# Reshaping a helical minibinder against a cupin barrel

The target is a Cupin 2 conserved barrel domain protein from Desulfovibrionaceae: MAGERPYFIQRRTVVAETPRLRVAEMTLGPGEHVPLHKHSRASDVFYCLAGRLRLVAGQPGERDGEEAVLAPGESFSVAAGRPHMAVNDGADTCRYLLVQHGETIDYVPLGENEEA

The starting binder has 68 residues: NKKKKYKLFLKLYKELADAFEIAEERGDEENVEKAFQNFLILAKAYAKGDSDEALAEVEKFIEEFKKQ

Structure prediction before any mutation:
Amino acid sequence: MAGERPYFIQRRTVVAETPRLRVAEMTLGPGEHVPLHKHSRASDVFYCLAGRLRLVAGQPGERDGEEAVLAPGESFSVAAGRPHMAVNDGADTCRYLLVQHGETIDYVPLGENEEA
Amino acid sequence: NKKKKYKLFLKLYKELADAFEIAEERGDEENVEKAFQNFLILAKAYAKGDSDEALAEVEKFIEEFKKQ
């Protein structure tokens, strides 16, 4: 997987949606990730359902960056506008629930192709 | 059983989304916040694989909201 940037997410199922609220169930196979991105006017809350999920929030190299590894039942929140990525670096399939809430729910990709 | 509980979670998610949208359309900020907090309660209960109390709390909010 070195040097690759997969867009493949094993499964994404939207289970509820309004203009300002979206709930989706996400399934990531081993080594899959959601690339660095942000939501300009919406926050994310991640709830791990199975496996484990690594969340990285903040710009790469940022001193105030946050990182969490979620086990089932644990959660992590990302404020509106904050860059983040989600990674399944474990050996098993990861499932999580993503609750998004804000004025609008956009997707702004942030340098999945960027390098120095 | 897990299949029945999953279907209940899906139903409640959809009903909470409807309540959230209706409260927003009314400018009812109190119920917008309550609906969102009930989303979080439901999501946590689903993630942990429990809890009849959380489900009952969410169902009560939905029932009371529909009477408004």
């Amino acid at each position: 997987m070195a040097g690759e940037r997969p867009y493949f997410i094993q499964r994404r199922t939207v289970v509820a949606e309004t203009p300002r609220l979206r709930v989706a169930e996400m399934t990531l196979g081993p080594g899959e990730h959601v690339p660095l991105h942000k939501h300009s006017r919406a926050s994310d809350v991640f709830y791990c359902l199975a496996g484990r999920l690594r969340l990285v929030a903040g710009q790469p190299g940022e001193r105030d960056g946050e990182e969490a590894v979620l086990a089932p039942g644990e959660s992590f929140s990302v404020a509106a506008g904050r860059p983040h990525m989600a990674v399944n670096d474990g050996a098993d399939t990861c499932r999580y629930l993503l609750v998004q809430h804000g004025e609008t729910i956009d997707y702004v990709p942030l340098g999945e192709n960027e390098e120095a | 059983n897990k299949k029945k509980k999953y279907k209940l979670f899906l139903k409640l998610y959809k009903e909470l989304a409807d309540a959230f949208e209706i409260a927003e359309e009314r400018g009812d900020e109190e119920n917008v916040e309550k609906a969102f907090q009930n989303f979080l309660i439901l999501a946590k209960a689903y993630a942990k694989g429990d809890s009849d109390e959380a489900l009952a709390e969410v169902e009560k909010f939905i029932e009371e909201f529909k009477k408004q």

The site lies mostly on the target's β-strands, where V15, A16, L21, V23, V45, Y47, L49, L97 and V99 form a hydrophobic surface, accompanied by H101 and the loop residues R20 and G73. The binder starts with L10, Y13, F20 and E24 of helix 1 against the target, along with F36, F39, L40, A43 and Y46 of helix 2.

All structures and outcomes here are computed predictions, not laboratory measurements. Each variant is built on and compared with the best design so far, called the reference.

## 1. A47V

When A47V is introduced into the starting design, predicted binding weakens. The helix 2 alanine only grazes target Y47, C48, L49 and G73. Valine rests against target Y47 and L49, but binder F36 loses target L21, so the extra bulk may shift the helix. Alanine stays.

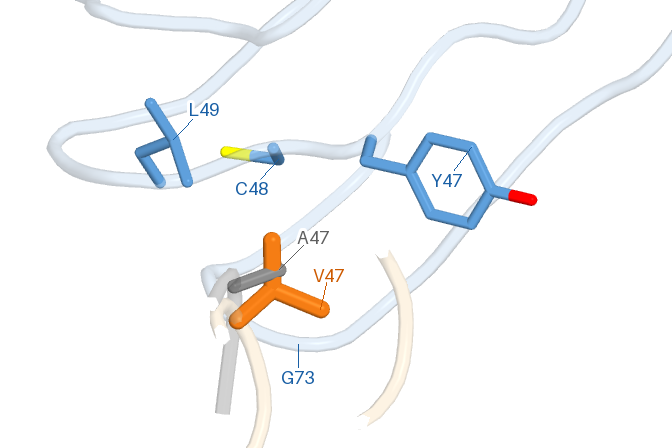
A47V beside target Y47, C48, L49 and G73, with the old side chain gray, the new one orange and target residues blue. Each close-up shows one of several predicted models, with close polar atoms joined by dashes; a bond that most other predictions lack is treated as absent in the text.

## 2. F36Y

The F36Y variant is predicted to bind more strongly. Both rings lie against target L21 and H101, so the contacts do not explain the gain, although a hydroxyl may suit the polar surroundings of the histidine. This becomes the reference.

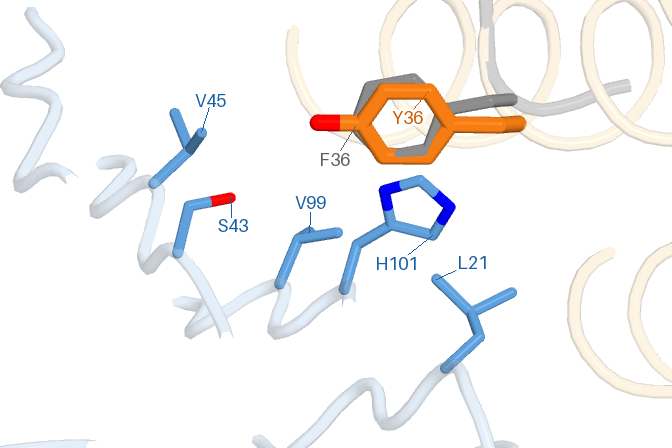
F36Y with target L21, S43, V45, V99 and H101.

## 3. Y6H, L10I and A43V

Variant Y6H/L10I/A43V is modelled as sharply affinity-lowering. On helix 1, position 6 remains marginal and I10 keeps the contact with target V15. On helix 2, V43 reaches target L97 as well as Y47, while binder F20 loses target R20 and binder L40 loses target Y47. Valine may wedge the surfaces apart, but its effect is not isolated. None is kept.

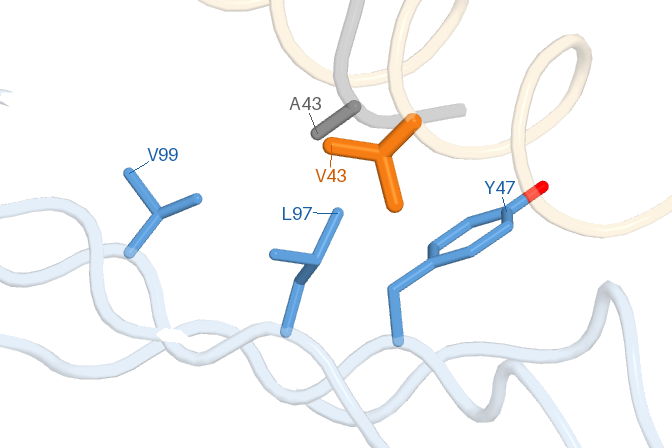
A43V with target Y47, L97 and V99.

## 4. E24S

Incorporating E24S is expected to reduce affinity greatly. The helix 1 glutamate lies against target R20 and forms a salt bridge with it. Serine has neither the reach nor the charge, a plausible cause, though the variant cannot be placed reliably enough to read its contacts. E24 stays.

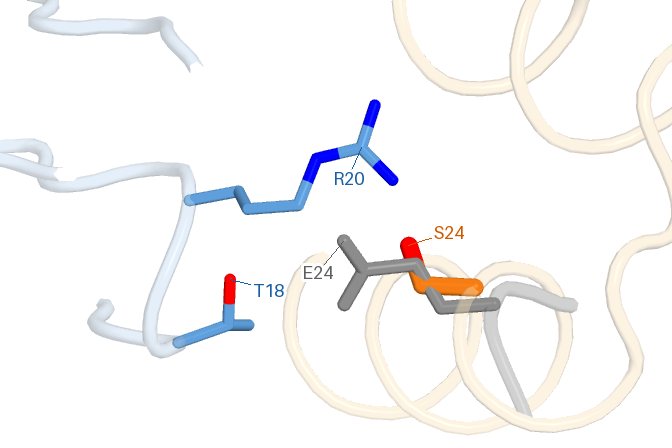
E24S laid onto the earlier design's pose, near target T18 and R20.

## 5. Y13L

With Y13L in the reference, predicted binding is essentially unchanged. Leucine covers target V15 and V23 as the tyrosine does, and binder F9 picks up target L97. An aliphatic side chain seems sufficient at this helix 1 position, but the reference stands.

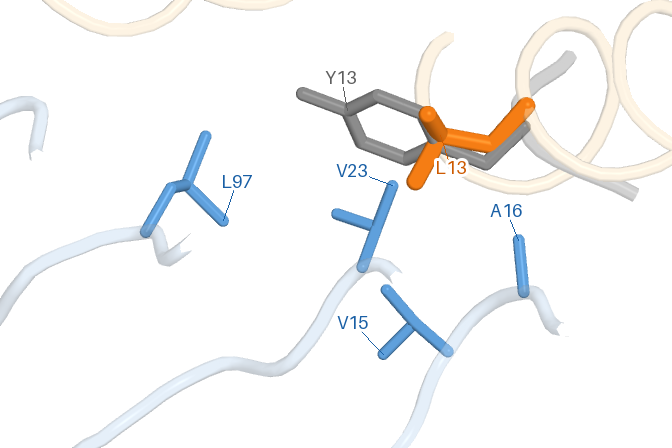
Y13L with target V15, A16, V23 and L97.

## 6. E33D, N38T and Y46V

The E33D/N38T/Y46V variant is predicted to bind less strongly. Binder positions 33 and 38 make no lasting target contact before or after. Further along helix 2, Y46 spans target L49 and L97, whereas valine reaches only L97. Binder L10 also loses target V15, though binder E29 gains a salt bridge to target R20. Reduced hydrophobic coverage may be the cost, but any of the three could contribute, and all are dropped.

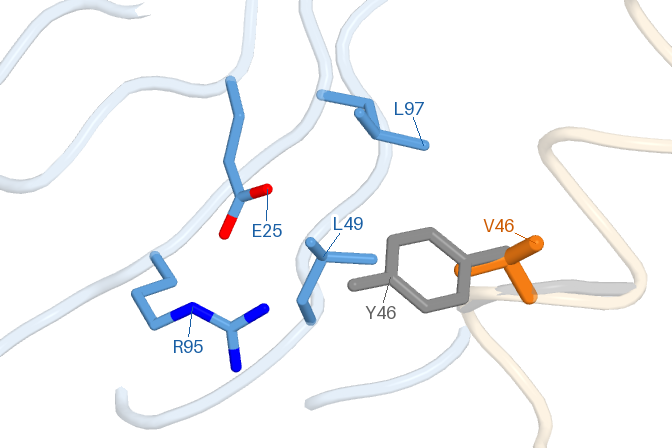
Y46V with target E25, L49, R95 and L97.

## 7. F39I

Variant F39I is modelled as strongly affinity-enhancing. This helix 2 position keeps target L21 and trades V23 for V99, while binder E21 comes to rest on target T18. The smaller, branched side chain may fit better among these aliphatic residues and let the helices settle. The reference now carries F36Y and F39I.

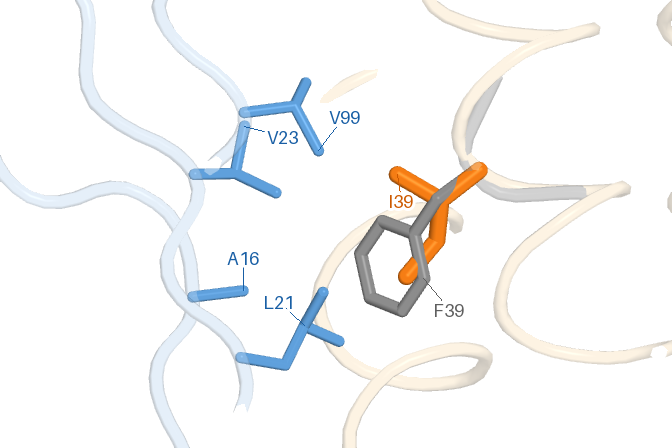
F39I with target A16, L21, V23 and V99.

## 8. E57L

Incorporating E57L is not expected to alter affinity appreciably. The position is on helix 3, where neither side chain engages the target. A hydrogen bond appears between binder Y6 and target E25 without evident benefit, and the mutation is left behind.

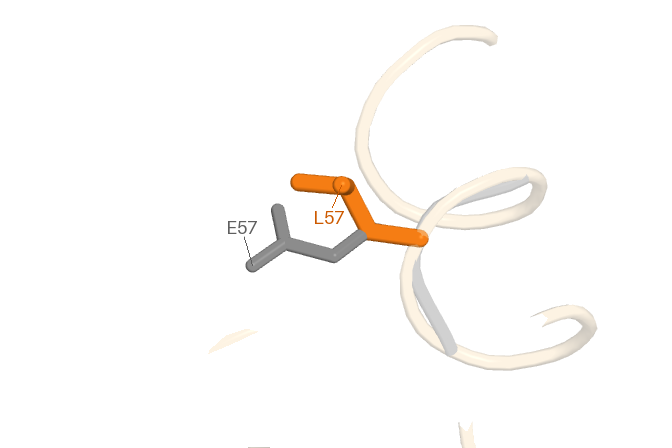
E57L, with no target residue close enough to draw.

## 9. Y13L, A17V and E21N

When Y13L, A17V and E21N enter helix 1 together, predicted binding improves. Binder L13 sits on target A16 and V23, where tyrosine covered V15, V23 and L97. Binder V17, like the alanine, only brushes the surface, and N21 largely withdraws from target T18.

Elsewhere, binder F9 takes over target L97, binder L40 gains a backbone hydrogen bond to target Y47, and binder I39 loses target V99. Y13L alone was neutral in an earlier reference, so no single mutation can be credited. All three are carried forward.

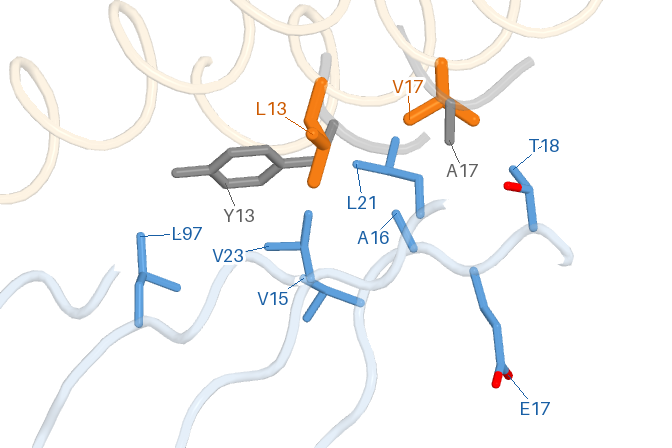
Y13L and A17V with target V15, A16, T18, L21, V23 and L97.

## 10. Y36N, A47S and K48N

The Y36N/A47S/K48N variant is predicted to bind far less strongly. Binder N36 hydrogen-bonds to target H101 but gives up L21. Binder S47 makes a backbone-to-backbone hydrogen bond with target G73, which N48 contacts as the lysine did. Binder E29 pairs with target R20, and binder L10 loses target V15. The added polar bonds apparently cannot replace the lost hydrophobic packing, and the reference stands.

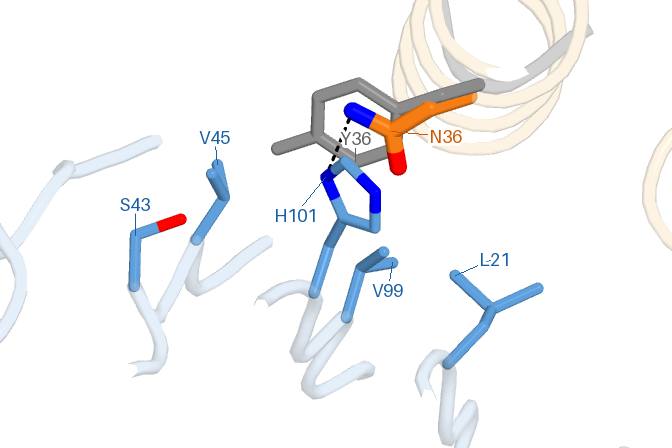
Y36N with target L21, S43, V45, V99 and H101.

## 11. E24Q

Variant E24Q is modelled as affinity-preserving. Glutamine still lies against target R20, and binder E29 takes over the salt bridge. Set beside the serine result, this suggests that length matters more than charge at position 24, at least with another carboxylate nearby. E24 is retained.

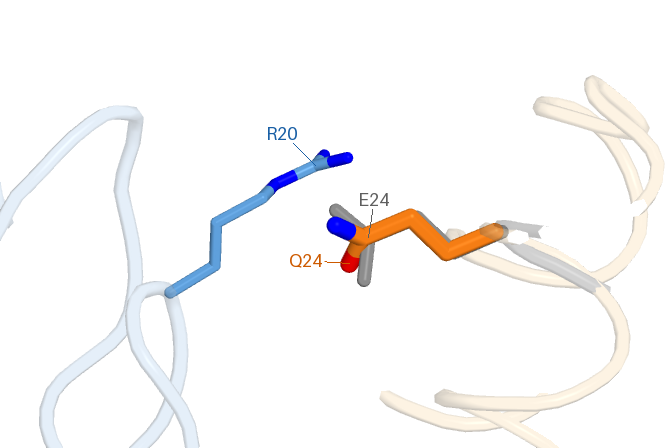
E24Q beside target R20.

## 12. V32I, Y36H and L40I

Incorporating V32I, Y36H and L40I is expected to reduce affinity severely. In the reference, binder V32 skims target R20, Y36 covers target L21 and H101, and L40 nestles among target V45, Y47 and V99. The variant has no dependable placement, so its contacts are unknown. A smaller, more polar ring at 36 or β-branching at 40 could spoil the fit of helix 2. None is kept.

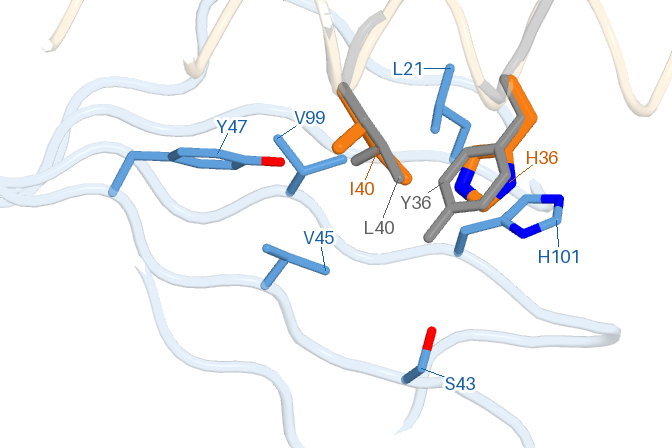
Y36H and L40I laid onto the earlier design's pose, with target L21, V45, Y47, V99 and H101.

## 13. L13K

When L13K is introduced, predicted binding weakens greatly. Lysine leaves target A16 and V23 for V15, while binder L10 loses target V15 and binder Y36 loses target L21. New contacts from binder V17 to target A16 and from binder E29 to target R20 do not compensate. Putting a charge on this nonpolar patch is the likely penalty, and leucine stays.

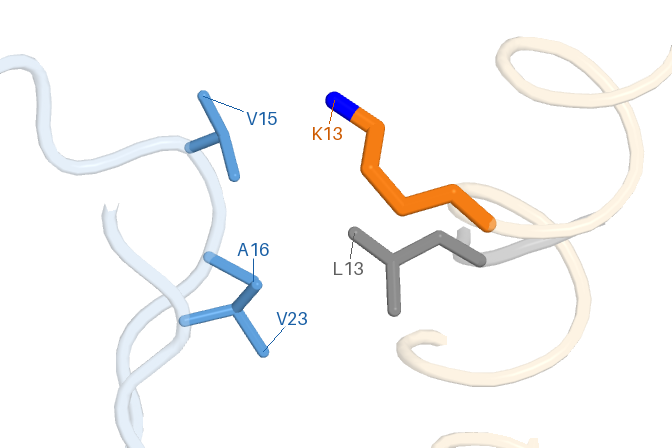
L13K with target V15, A16 and V23.

## 14. E29I

The E29I variant is predicted to bind about as strongly as the reference. There, E29 on helix 2 only grazes target R20, and isoleucine makes no persistent contact. Binder E24 loses its packing against that arginine at no evident cost. E29 seems dispensable while E24 supplies a charge, and the reference is unchanged.

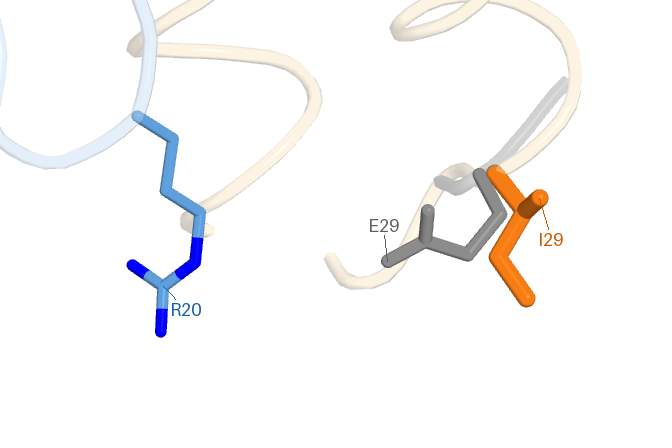
E29I near target R20.

## 15. L13M, L40V and A43G

Variant L13M/L40V/A43G is modelled as strongly affinity-lowering. Binder M13 shifts from target A16 to V15 while keeping V23, and binder V17 closes onto target A16, E17 and L21. On helix 2, however, V40 and G43 scarcely reach target Y47, and position 40 loses target V45 and V99. That lost packing is the likeliest cause, perhaps compounded by glycine's poor helix propensity, though the mutations are not separated. All are dropped.

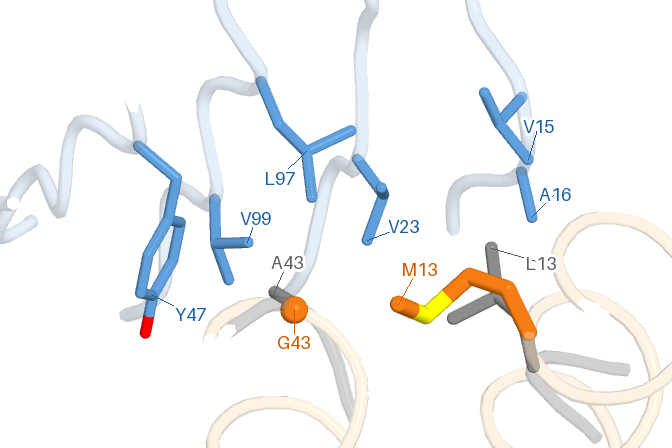
L13M and A43G with target V15, A16, V23, Y47, L97 and V99.

## 16. F20M

Incorporating F20M is expected to leave affinity about the same. The helix 1 phenylalanine touches target R20, L21 and H101, whereas methionine keeps only L21, and binder E29 forms a salt bridge with target R20. Covering the leucine may be enough here. F20 is retained.

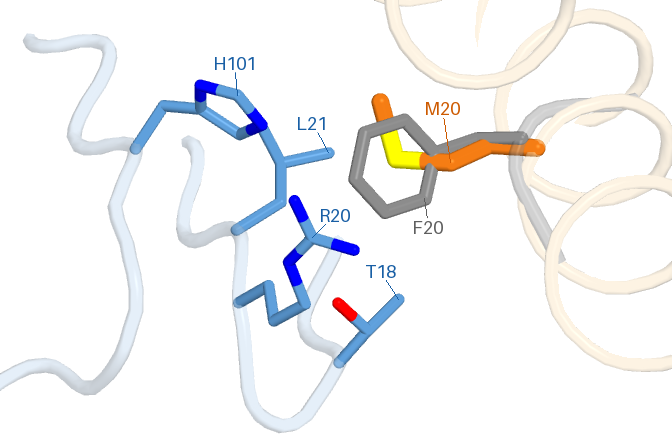
F20M with target T18, R20, L21 and H101.

## The resulting design

The best design is variant 9, which carries Y13L, A17V, E21N, F36Y and F39I. It is predicted to bind far better than the start, with a confidently modelled interface.

Its sequence is: NKKKKYKLFLKLLKELVDAFNIAEERGDEENVEKAYQNILILAKAYAKGDSDEALAEVEKFIEEFKKQ

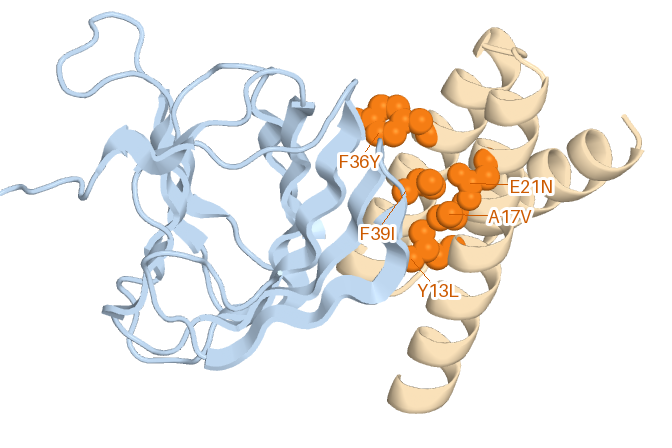
The final complex, with the target pale blue, the binder pale orange and side chains that differ from the start as orange spheres.

## What this target wants

The predictions favor two helices laying well-fitted hydrophobic side chains across the strands. On helix 1, F9, L10 and L13 cover target L97, V15, A16 and V23. Binder position 13 accepts leucine or tyrosine, and position 20 accepts phenylalanine or methionine over target L21. Target R20 appears to want a long polar partner at binder position 24, with a carboxylate there or nearby.

On helix 2, the predictions prefer tyrosine at 36, against target L21 and H101, and isoleucine over phenylalanine at 39, the largest gain from a single mutation. They favor keeping binder L40 and A43 on target Y47, binder Y46 across target L49 and L97, and alanine at binder position 47. Binder K44 and K48 complete the interface on target Y47 and G73.

The clearest things to avoid are lysine at 13, serine at 24 and valine at 47. Smaller polar residues at 36 and replacements at 40, 43 or 46 also look unfavorable, though they appear only in combinations. Extra hydrogen bonds or salt bridges do not, in these predictions, rescue a variant that gives up much of its hydrophobic packing.